The target is the HTH gntR-type domain-containing protein from Terribacillus, possibly one domain of it, and the binder is a nanobody; residues are numbered sequentially along each chain.

Target sequence: MIEISIYKEVAEDIKRKIISGKYDPGQQLQSILSLAELYNVNKNTVQMALVNLREEELVITVRGKGNFVTDSIEKIELIKECEKRRRYEEFLRAMSKLGYNDKSIQAEIEVHLKRHG

Starting nanobody, the first reference: QVQLQESGGGLVQPGGSLRLSCAASGRSLSSFLDGWFRQAPGKGREFVASIWWDGSGTDYTDSVKGRFTISRDNAKNTMYLQMNNLKPEDTATYYCARVDYDPDDPYVDYKLHWGQGTQVTVSS

Computed backbone of the complex, before any changes:
């Protein structure tokens, strides 16, 4: 049985580590067995996650050597820009569902940033 | 599946202008970032410019700022790169690219699509 949502969770976590810089461009990832143990999933789930990351061009597989983060800083930044926009729009939609309009959202963000800034 | 096709490349003298087009066809997800990359012989592919599907923002690599302008025509599902004051160092194969995604999917896959490339040669 394919565990579609679980492999996407694994892929999402690895992607966040790439985008945030916890994994460096060109870095070798842990083995499939080590990743399976780290995420407490079977090896097929890790393989599906790595396929997903290769389709996003964030991971490159080198036969006999393993899996590596792309060495293209520009590709990482392009995907990071898309992820940033998606998160921003998700936030705005969530605030709109609570009844905030654009002016009140801006005010709430300004108050929050002053408190934590 | 999105298919991207570039056109408008060619040979031009230094100081000249060209306009590249990238026509998109097929099914695309509702949110996307389009861009131009270029690759000179013996070098890696480098970012040139990008534009959001709704026109809300653009970005450029430093070496083309003030000379290149990216734009799009949503009715034609086409983006453009207007290249002015061309220099020999702009000589490259130019590729268009699209990253599309479904912003409502809780586990977003960012799909990167590439065109076939169009040659731009700047030489006297």
């Amino acid at each position: 049985m394919i565990e579609i949502s679980i492999y996407k969770e694994v892929a999402e976590d690895i992607k966040r580590k790439i985008i945030s810089g916890k994994y460096d461009p060109g870095q070798q990832l842990q083995s499939i067995l080590s990743l399976a143990e780290l995420y407490n999933v079977n090896k097929n789930t890790v393989q599906m996650a790595l396929v997903n990351l290769r389709e996003e061009e964030l991971v490159i597989t080198v036969r006999g050597k393993g899996n590596f983060v792309t060495d293209s800083i520009e590709k990482i930044e392009l995907i990071k820009e898309c992820e940033k926009r998606r998160r921003y729009e998700e936030f705005l939609r969530a605030m709109s569902k609570l009844g905030y309009n654009d002016k009140s959202i801006q005010a709430e963000i300004e108050v929050h940033l002053k408190r934590h800034g | 599946q999105v298919q991207l096709q570039e056109s408008g490349g060619g040979l031009v003298q230094p100081g000249g202008s060209l306009r590249l087009s990238c026509a998109a066809s097929g099914r695309s997800l509702s949110s996307f970032l389009d861009g131009w990359f270029r690759q000179a012989p013996g070098k890696g592919r480098e970012f040139v410019a990008s534009i959001w599907w709704d026109g809300s923002g653009t970005d450029y690599t430093d070496s083309v700022k003030g000379r290149f302008t990216i734009s799009r025509d949503n009715a034609k599902n086409t983006m453009y790169l207007q290249m002015n004051n061309l220099k020999p160092e702009d000589t490259a194969t130019y590729y268009c690219a699209r990253v599309d995604y479904d912003p409502d999917d809780p586990y977003v896959d960012y799909k990167l699509h590439w065109g076939q490339g169009t040659q731009v040669t700047v030489s006297s």

Every structure and every outcome described here is computed, and none of the binding has been measured.

The Leu33→Pro + Tyr107→Asp + Leu112→Phe variant of the binder loses affinity, by prediction. In the reference, Leu33 in CDR1 lies against the target's Leu78 and Cys82. In CDR3, Tyr107 covers the target's Lys8 and Glu9 and hydrogen-bonds to Glu9, while Leu112 rests on Glu57. The model does not place the three new side chains reliably, so their contacts cannot be read. One plausible contributor is Asp107, which would bring a negative charge towards the target's Glu9. The three mutations are not separated, and the reference stays as it is.

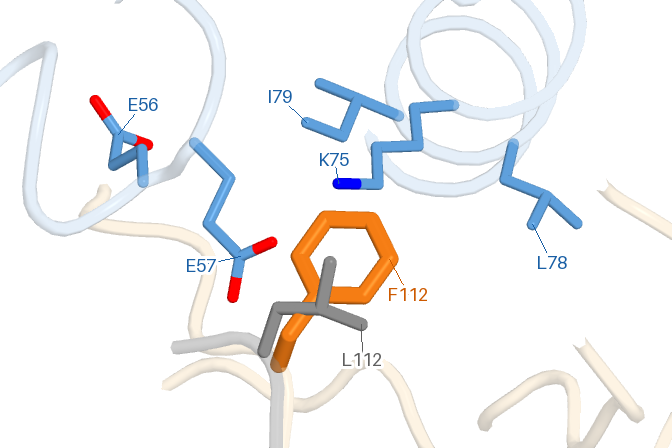
Close-up of Leu112→Phe, with the old side chain in gray, the new one in orange and the target's Glu56, Glu57, Lys75, Leu78 and Ile79 in blue. The close-ups each come from a single predicted structure, whose polar contacts are dashed; the text goes by what most predictions agree on, which may be fewer bonds.

Checked in silico, Trp53→Asp + Val108→Pro looks like a binder downgrade. Trp53, in CDR2, lies against the target's Arg85 in the reference; Asp53 forms a salt bridge with that arginine instead. In CDR3, Pro108 keeps what Val108 has, a backbone hydrogen bond to Lys15 and contact with Arg86. Elsewhere, the binder's Phe32 gains contact with Cys82, Arg85 and Arg86, but Tyr101 leaves Cys82 and Tyr107 loses its hydrogen bond to Glu9. The binder's Asp54 already pairs with Arg85, so a second acid there may add less than the tryptophan's broad surface gave. The reference is unchanged.

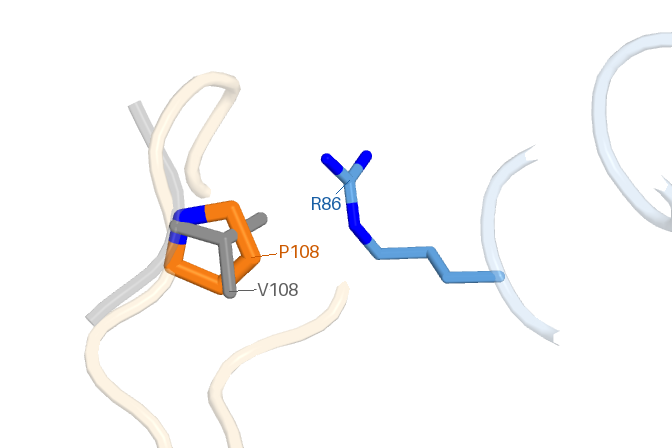
Close-up of Val108→Pro beside the target's Arg86.

On the matter of Leu33→Tyr + Tyr110→Trp, predicted binding suffers, and by a large margin. Tyr110, in CDR3, is the most connected residue of the reference. It packs against the target's Lys15, Ile79, Cys82 and Glu83, its backbone hydrogen-bonds to Glu56, and its side chain hydrogen-bonds to Glu83 (side chain and backbone) and to Arg86. The mutant has no dependable pose, so what replaces these contacts is unknown. Tryptophan is aromatic but bulkier and lacks tyrosine's hydroxyl, which may be why it is a poor substitute. The mutant is dropped.

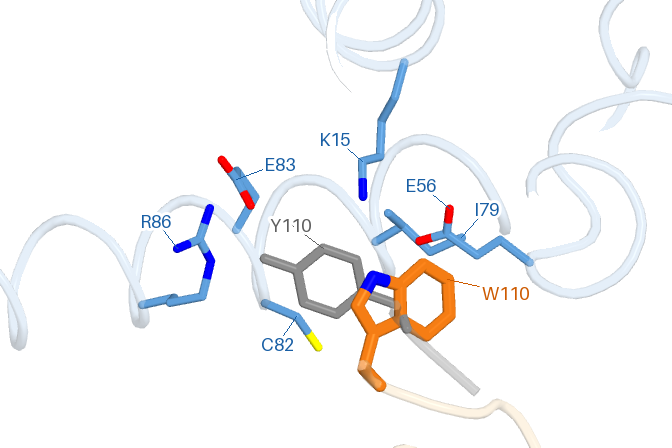
Close-up of Tyr110→Trp, laid onto the earlier design's pose, with the target's Lys15, Glu56, Ile79, Cys82, Glu83 and Arg86.

Leu33→Tyr + Tyr101→Trp is worth a look, because it doesn't move predicted binding to the target. Tyr33 keeps the contacts of Leu33 with the target's Leu78 and Cys82 and adds Glu81. In CDR3, Trp101 stays on Cys82 but gives up the contact that Tyr101 has with Arg86. The gain and the loss may roughly cancel. Since Tyr33 is tolerated here, the large loss in the previous mutant more likely traces to position 110, though the partner mutations differ. With no improvement, the reference stays.

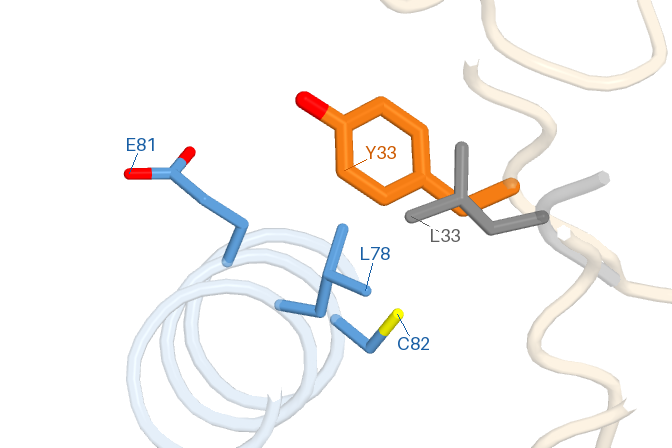
Close-up of Leu33→Tyr with the target's Leu78, Glu81 and Cys82.

Relative to the running best, Tyr101→Ala + Tyr110→Arg makes the predicted interaction with the target much weaker. The reference has Tyr101 against Cys82 and Arg86, and Tyr110 in its network around Glu56, Glu83 and Arg86. Neither replacement is placed with confidence. Alanine is too small to cover what a tyrosine covers, and arginine supplies charge but no aromatic ring, so both changes may contribute. The reference is kept.

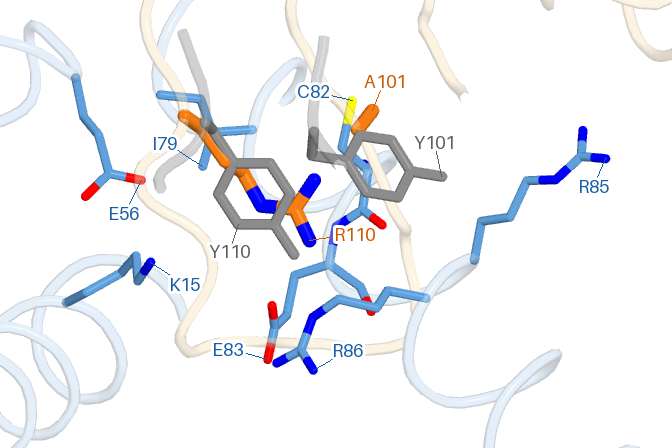
Close-up of Tyr110→Arg and Tyr101→Ala, laid onto the earlier design's pose, with the target's Lys15, Glu56, Ile79, Cys82, Glu83, Arg85 and Arg86.

The Trp53→Arg + Asp54→Gln variant of the binder loses affinity heavily in the prediction. Both residues sit in CDR2 and both address the target's Arg85, Trp53 by packing and Asp54 through a salt bridge. The mutant's contacts are not resolved. Charge offers a simple explanation: Arg53 would place a positive group near a positive target residue, while Gln54 removes the negative one that balanced it. The mutant is not carried forward.

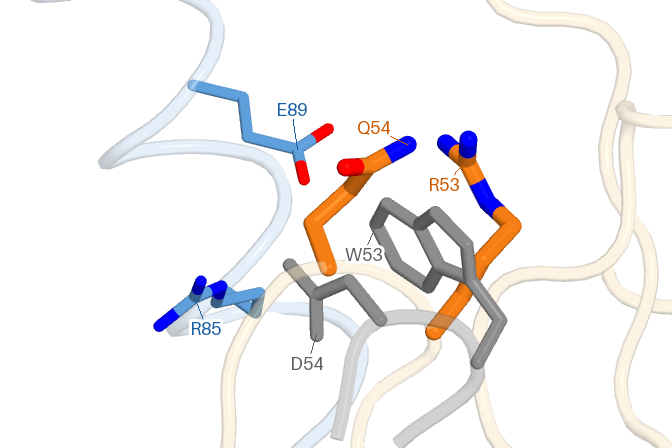
Close-up of Trp53→Arg and Asp54→Gln with the target's Arg85 and Glu89.

Checked computationally, Leu33→Ser + Tyr110→Leu looks like a severe binder downgrade. Ser33 replaces a greasy side chain that meets Leu78 and Cys82 with a small polar one, and Leu110 cannot form the side-chain hydrogen bonds that Tyr110 makes to Glu83 and Arg86. The new pose is too uncertain to show which contacts survive. The loss of those hydrogen bonds is a likely factor, but the two mutations are not separated. The reference stands.

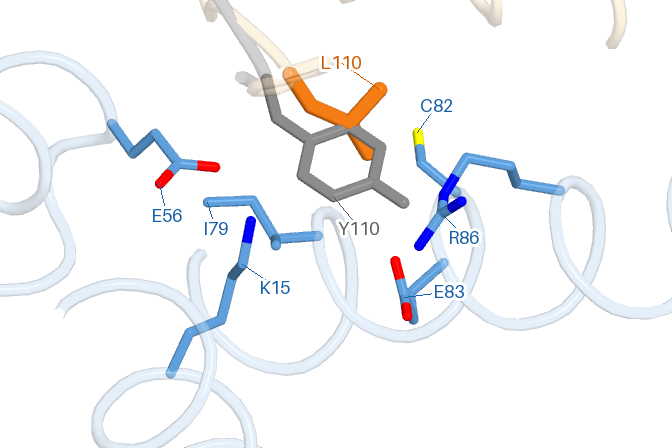
Close-up of Tyr110→Leu, laid onto the earlier design's pose, with the target's Lys15, Glu56, Ile79, Cys82, Glu83 and Arg86.

On the matter of Asp54→Leu + Tyr110→Phe, binding is again predicted to suffer badly. Leu54 has no charge with which to hold the target's Arg85. Phe110 keeps the ring of Tyr110 but not its hydroxyl, and with it goes the means to hydrogen-bond to Glu83 and Arg86. The model gives no trustworthy placement for either residue. Lost polar pairing at both sites fits the result, without showing which matters more. The reference is retained.

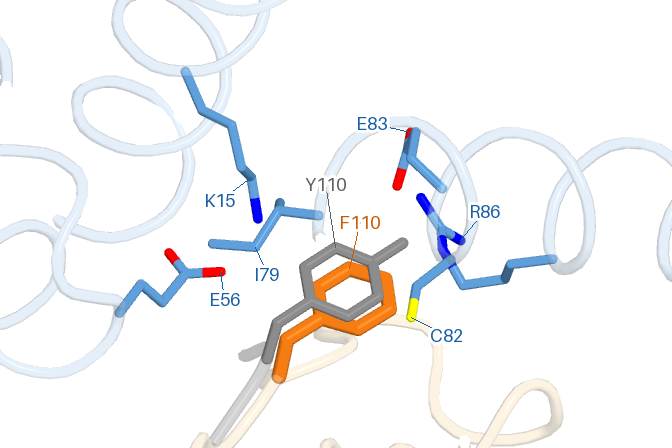
Close-up of Tyr110→Phe, laid onto the earlier design's pose, with the target's Lys15, Glu56, Ile79, Cys82, Glu83 and Arg86.

Tyr101→Trp + Pro103→Lys is worth a look, because it impairs predicted binding to the target. In the reference, Tyr101 packs against Cys82 and Arg86, while Pro103, also in CDR3, only grazes Arg86 and Arg93. The mutant's contacts are not resolved. Trp101 appears earlier in a mutant that holds its own, so suspicion falls on Lys103, whose positive charge would face two target arginines. That remains an inference, and the reference does not change.

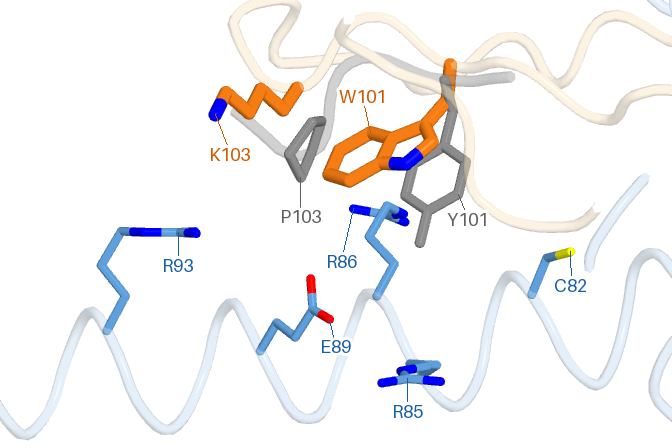
Close-up of Tyr101→Trp and Pro103→Lys with the target's Cys82, Arg85, Arg86, Glu89 and Arg93.

Relative to the running best, Gly57→Glu + Asp109→His makes the predicted interaction with the target stronger. Asp109, in CDR3, has a salt bridge with the target's Lys8 and a hydrogen bond to Asn52, but it also sits close to the like-charged Glu56. His109 gives up the first two and packs against Glu56. Removing that repulsion may be worth more than the lost bonds. Glu57, in CDR2, has no steady target contact, as was true of Gly57, so its share is unclear. This mutant becomes the new reference.

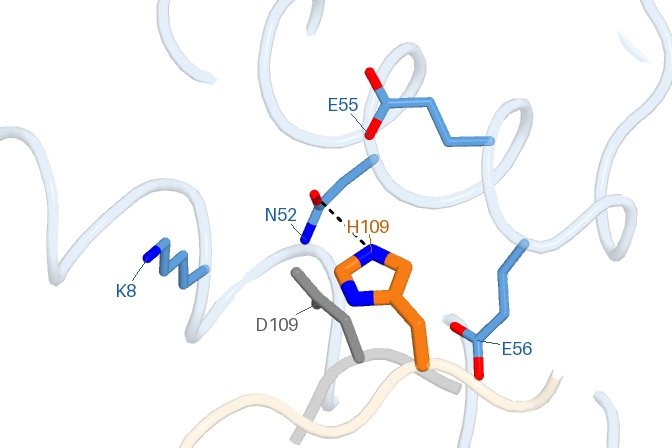
Close-up of Asp109→His with the target's Lys8, Asn52, Glu55 and Glu56.

The Asp54→Pro + Tyr107→Trp variant of the binder loses affinity, according to the model. Pro54 has no steady contact, so the salt bridge from Asp54 to the target's Arg85 is gone. Trp107 packs against Lys8 and Glu9, where Tyr107 in the new reference meets Lys8 and Glu12. Glu57 now pairs with Arg85, the binder's Asp105 pairs with Lys8, and Phe32 reaches Cys82. Against that, Leu33 leaves Cys82, Phe37 leaves Glu74 and Trp53 leaves Arg85. The new salt bridges evidently do not make up the difference, perhaps because proline cannot do the work of an acid at position 54. The reference stays.

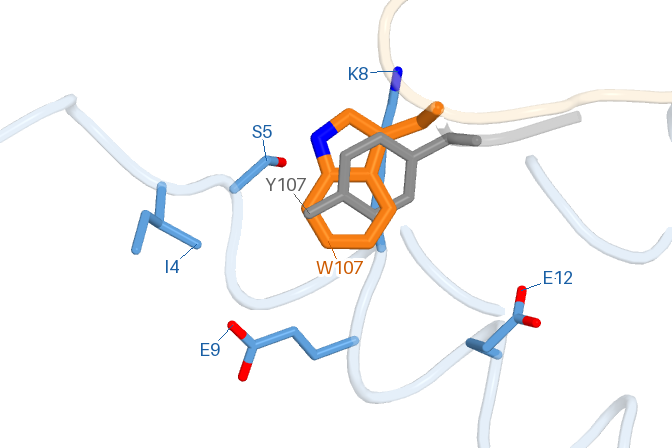
Close-up of Tyr107→Trp with the target's Ile4, Ser5, Lys8, Glu9 and Glu12.

Checked in silico, Pro106→Tyr + Leu112→Thr looks like a binder upgrade. Pro106, in CDR3, has no steady target contact, whereas Tyr106 packs against the target's Ile2 and Ile4. Thr112 keeps the contact that Leu112 has with Lys75. In addition, Leu33 touches Leu78 and the side chain of Tyr107 hydrogen-bonds to the backbone of Ser5. An aromatic ring over two hydrophobic isoleucines is a reasonable source of the gain, though the mutations are not tested apart. This mutant is the reference from here on.

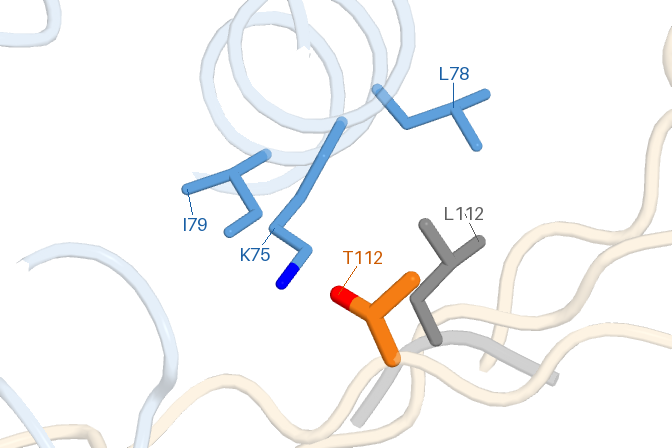
Close-up of Leu112→Thr with the target's Lys75, Leu78 and Ile79.

On the matter of Asp54→Gln + Tyr110→Ile, predicted binding suffers greatly. Gln54 is neutral and cannot form the salt bridge that Asp54 has with the target's Arg85. Ile110 is hydrophobic but has neither the ring nor the hydroxyl of Tyr110, so the side-chain hydrogen bonds to Glu83 and Arg86 cannot form. The pose is unreliable, and the two losses cannot be weighed against each other. The reference is unchanged.

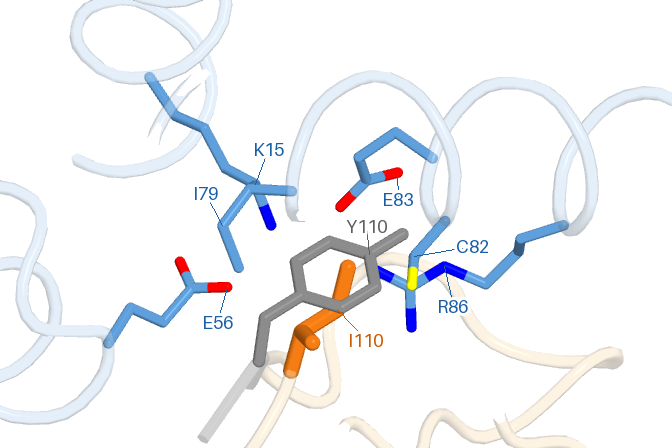
Close-up of Tyr110→Ile with the target's Lys15, Glu56, Ile79, Cys82, Glu83 and Arg86.

Ser28→Thr + Pro103→Ala + Val108→Ser is worth a look, because it improves predicted binding to the target. Thr28, in CDR1, makes no steady contact, and neither did Ser28. Ala103 forms a backbone hydrogen bond to the target's Arg93, which Pro103 only brushes. Ser108 still packs against Arg86 and hydrogen-bonds to Glu12 and Lys15 through both backbone and side chain; Val108 has only the backbone bond to Lys15. Tyr107 also gains contact with Ser5, His109 a hydrogen bond to Glu55 and Tyr110 contact with Arg86. Phe37 loses Glu74, Tyr106 loses Ile4, and Tyr110 loses its bond to the backbone of Glu83. A small polar side chain probably suits the charged surroundings of position 108, but the credit is shared. This mutant becomes the reference.

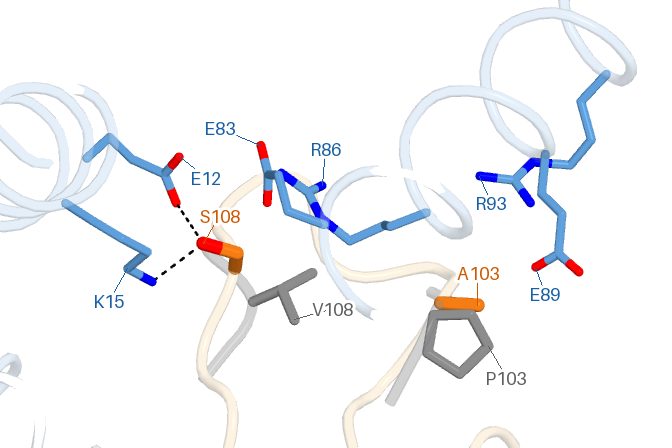
Close-up of Val108→Ser and Pro103→Ala with the target's Glu12, Lys15, Glu83, Arg86, Glu89 and Arg93.

Relative to the running best, Val99→Ile + Tyr107→Ser + Tyr110→Phe makes the predicted interaction with the target weaker. In CDR3, Ile99 keeps the contacts of Val99 with Leu78 and Cys82 and adds Ile79. Ser107 retains only a marginal touch on Lys8, where Tyr107 meets Ser5, Lys8, Glu9 and Glu12 and hydrogen-bonds to Ser5 and Glu9. Phe110 keeps most of the packing and the backbone bond to Glu56 but loses the side-chain bond to Glu83. Phe47 gains contacts with Glu74 and Leu78 and Tyr106 reaches Glu90, while Tyr101 leaves Cys82, Tyr106 leaves Ile2 and Ser108 drops its backbone bond to Glu12. The missing tyrosine surface and hydroxyls probably outweigh the additions. The reference stays.

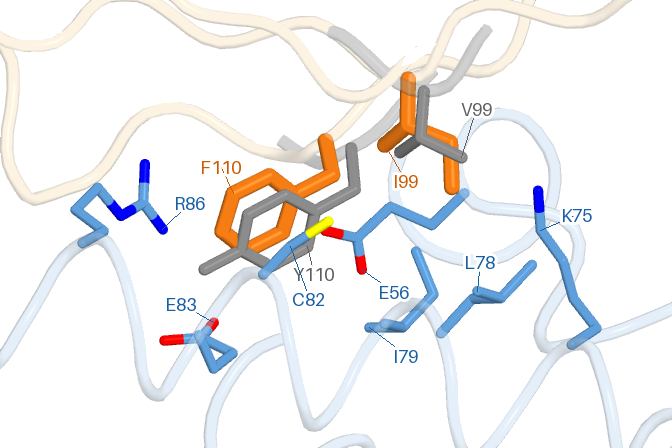
Close-up of Tyr110→Phe and Val99→Ile with the target's Glu56, Lys75, Leu78, Ile79, Cys82, Glu83 and Arg86.

The overall best is therefore the Ser28→Thr + Pro103→Ala + Val108→Ser mutant, which also carries Gly57→Glu, Asp109→His, Pro106→Tyr and Leu112→Thr. It is predicted to be a large improvement over the starting nanobody.

Final nanobody: QVQLQESGGGLVQPGGSLRLSCAASGRTLSSFLDGWFRQAPGKGREFVASIWWDGSETDYTDSVKGRFTISRDNAKNTMYLQMNNLKPEDTATYYCARVDYDADDYYSHYKTHWGQGTQVTVSS

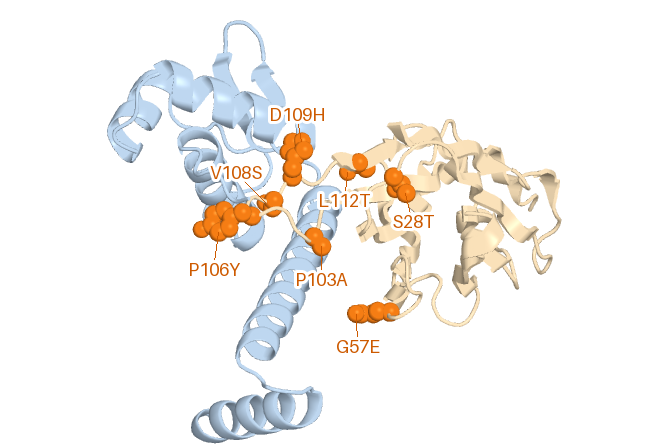
The whole final complex, with the target in pale blue, the binder in pale orange and the side chains that differ from the start as orange spheres.

Overall, the predictions favor a binder that keeps tyrosine at position 110, where ring and hydroxyl together serve the target's Ile79, Cys82, Glu83 and Arg86. Trp, Arg, Leu, Ile and Phe all appear there only in weaker mutants, always alongside other mutations. Arg85 calls for an acid at position 54 and, more tentatively, an aromatic at 53; a positive charge facing it is best avoided. Leu78 and Cys82 want hydrophobic cover from positions 33 and 99, and tyrosine is also tolerated at 33. Tyr107 suits the mixed surface around Ser5, Lys8, Glu9 and Glu12, and its replacements by Asp, Trp and Ser all occur in weaker mutants. Near Glu12 and Lys15, a small polar residue at 108 looks favorable, as does an aromatic at 106 beside Ile2. At 109, histidine appears preferable to an acid close to Glu56, and at 103 a small residue seems safer than a lysine facing Arg86 and Arg93. Those last preferences come from combined mutations, so each would need testing alone.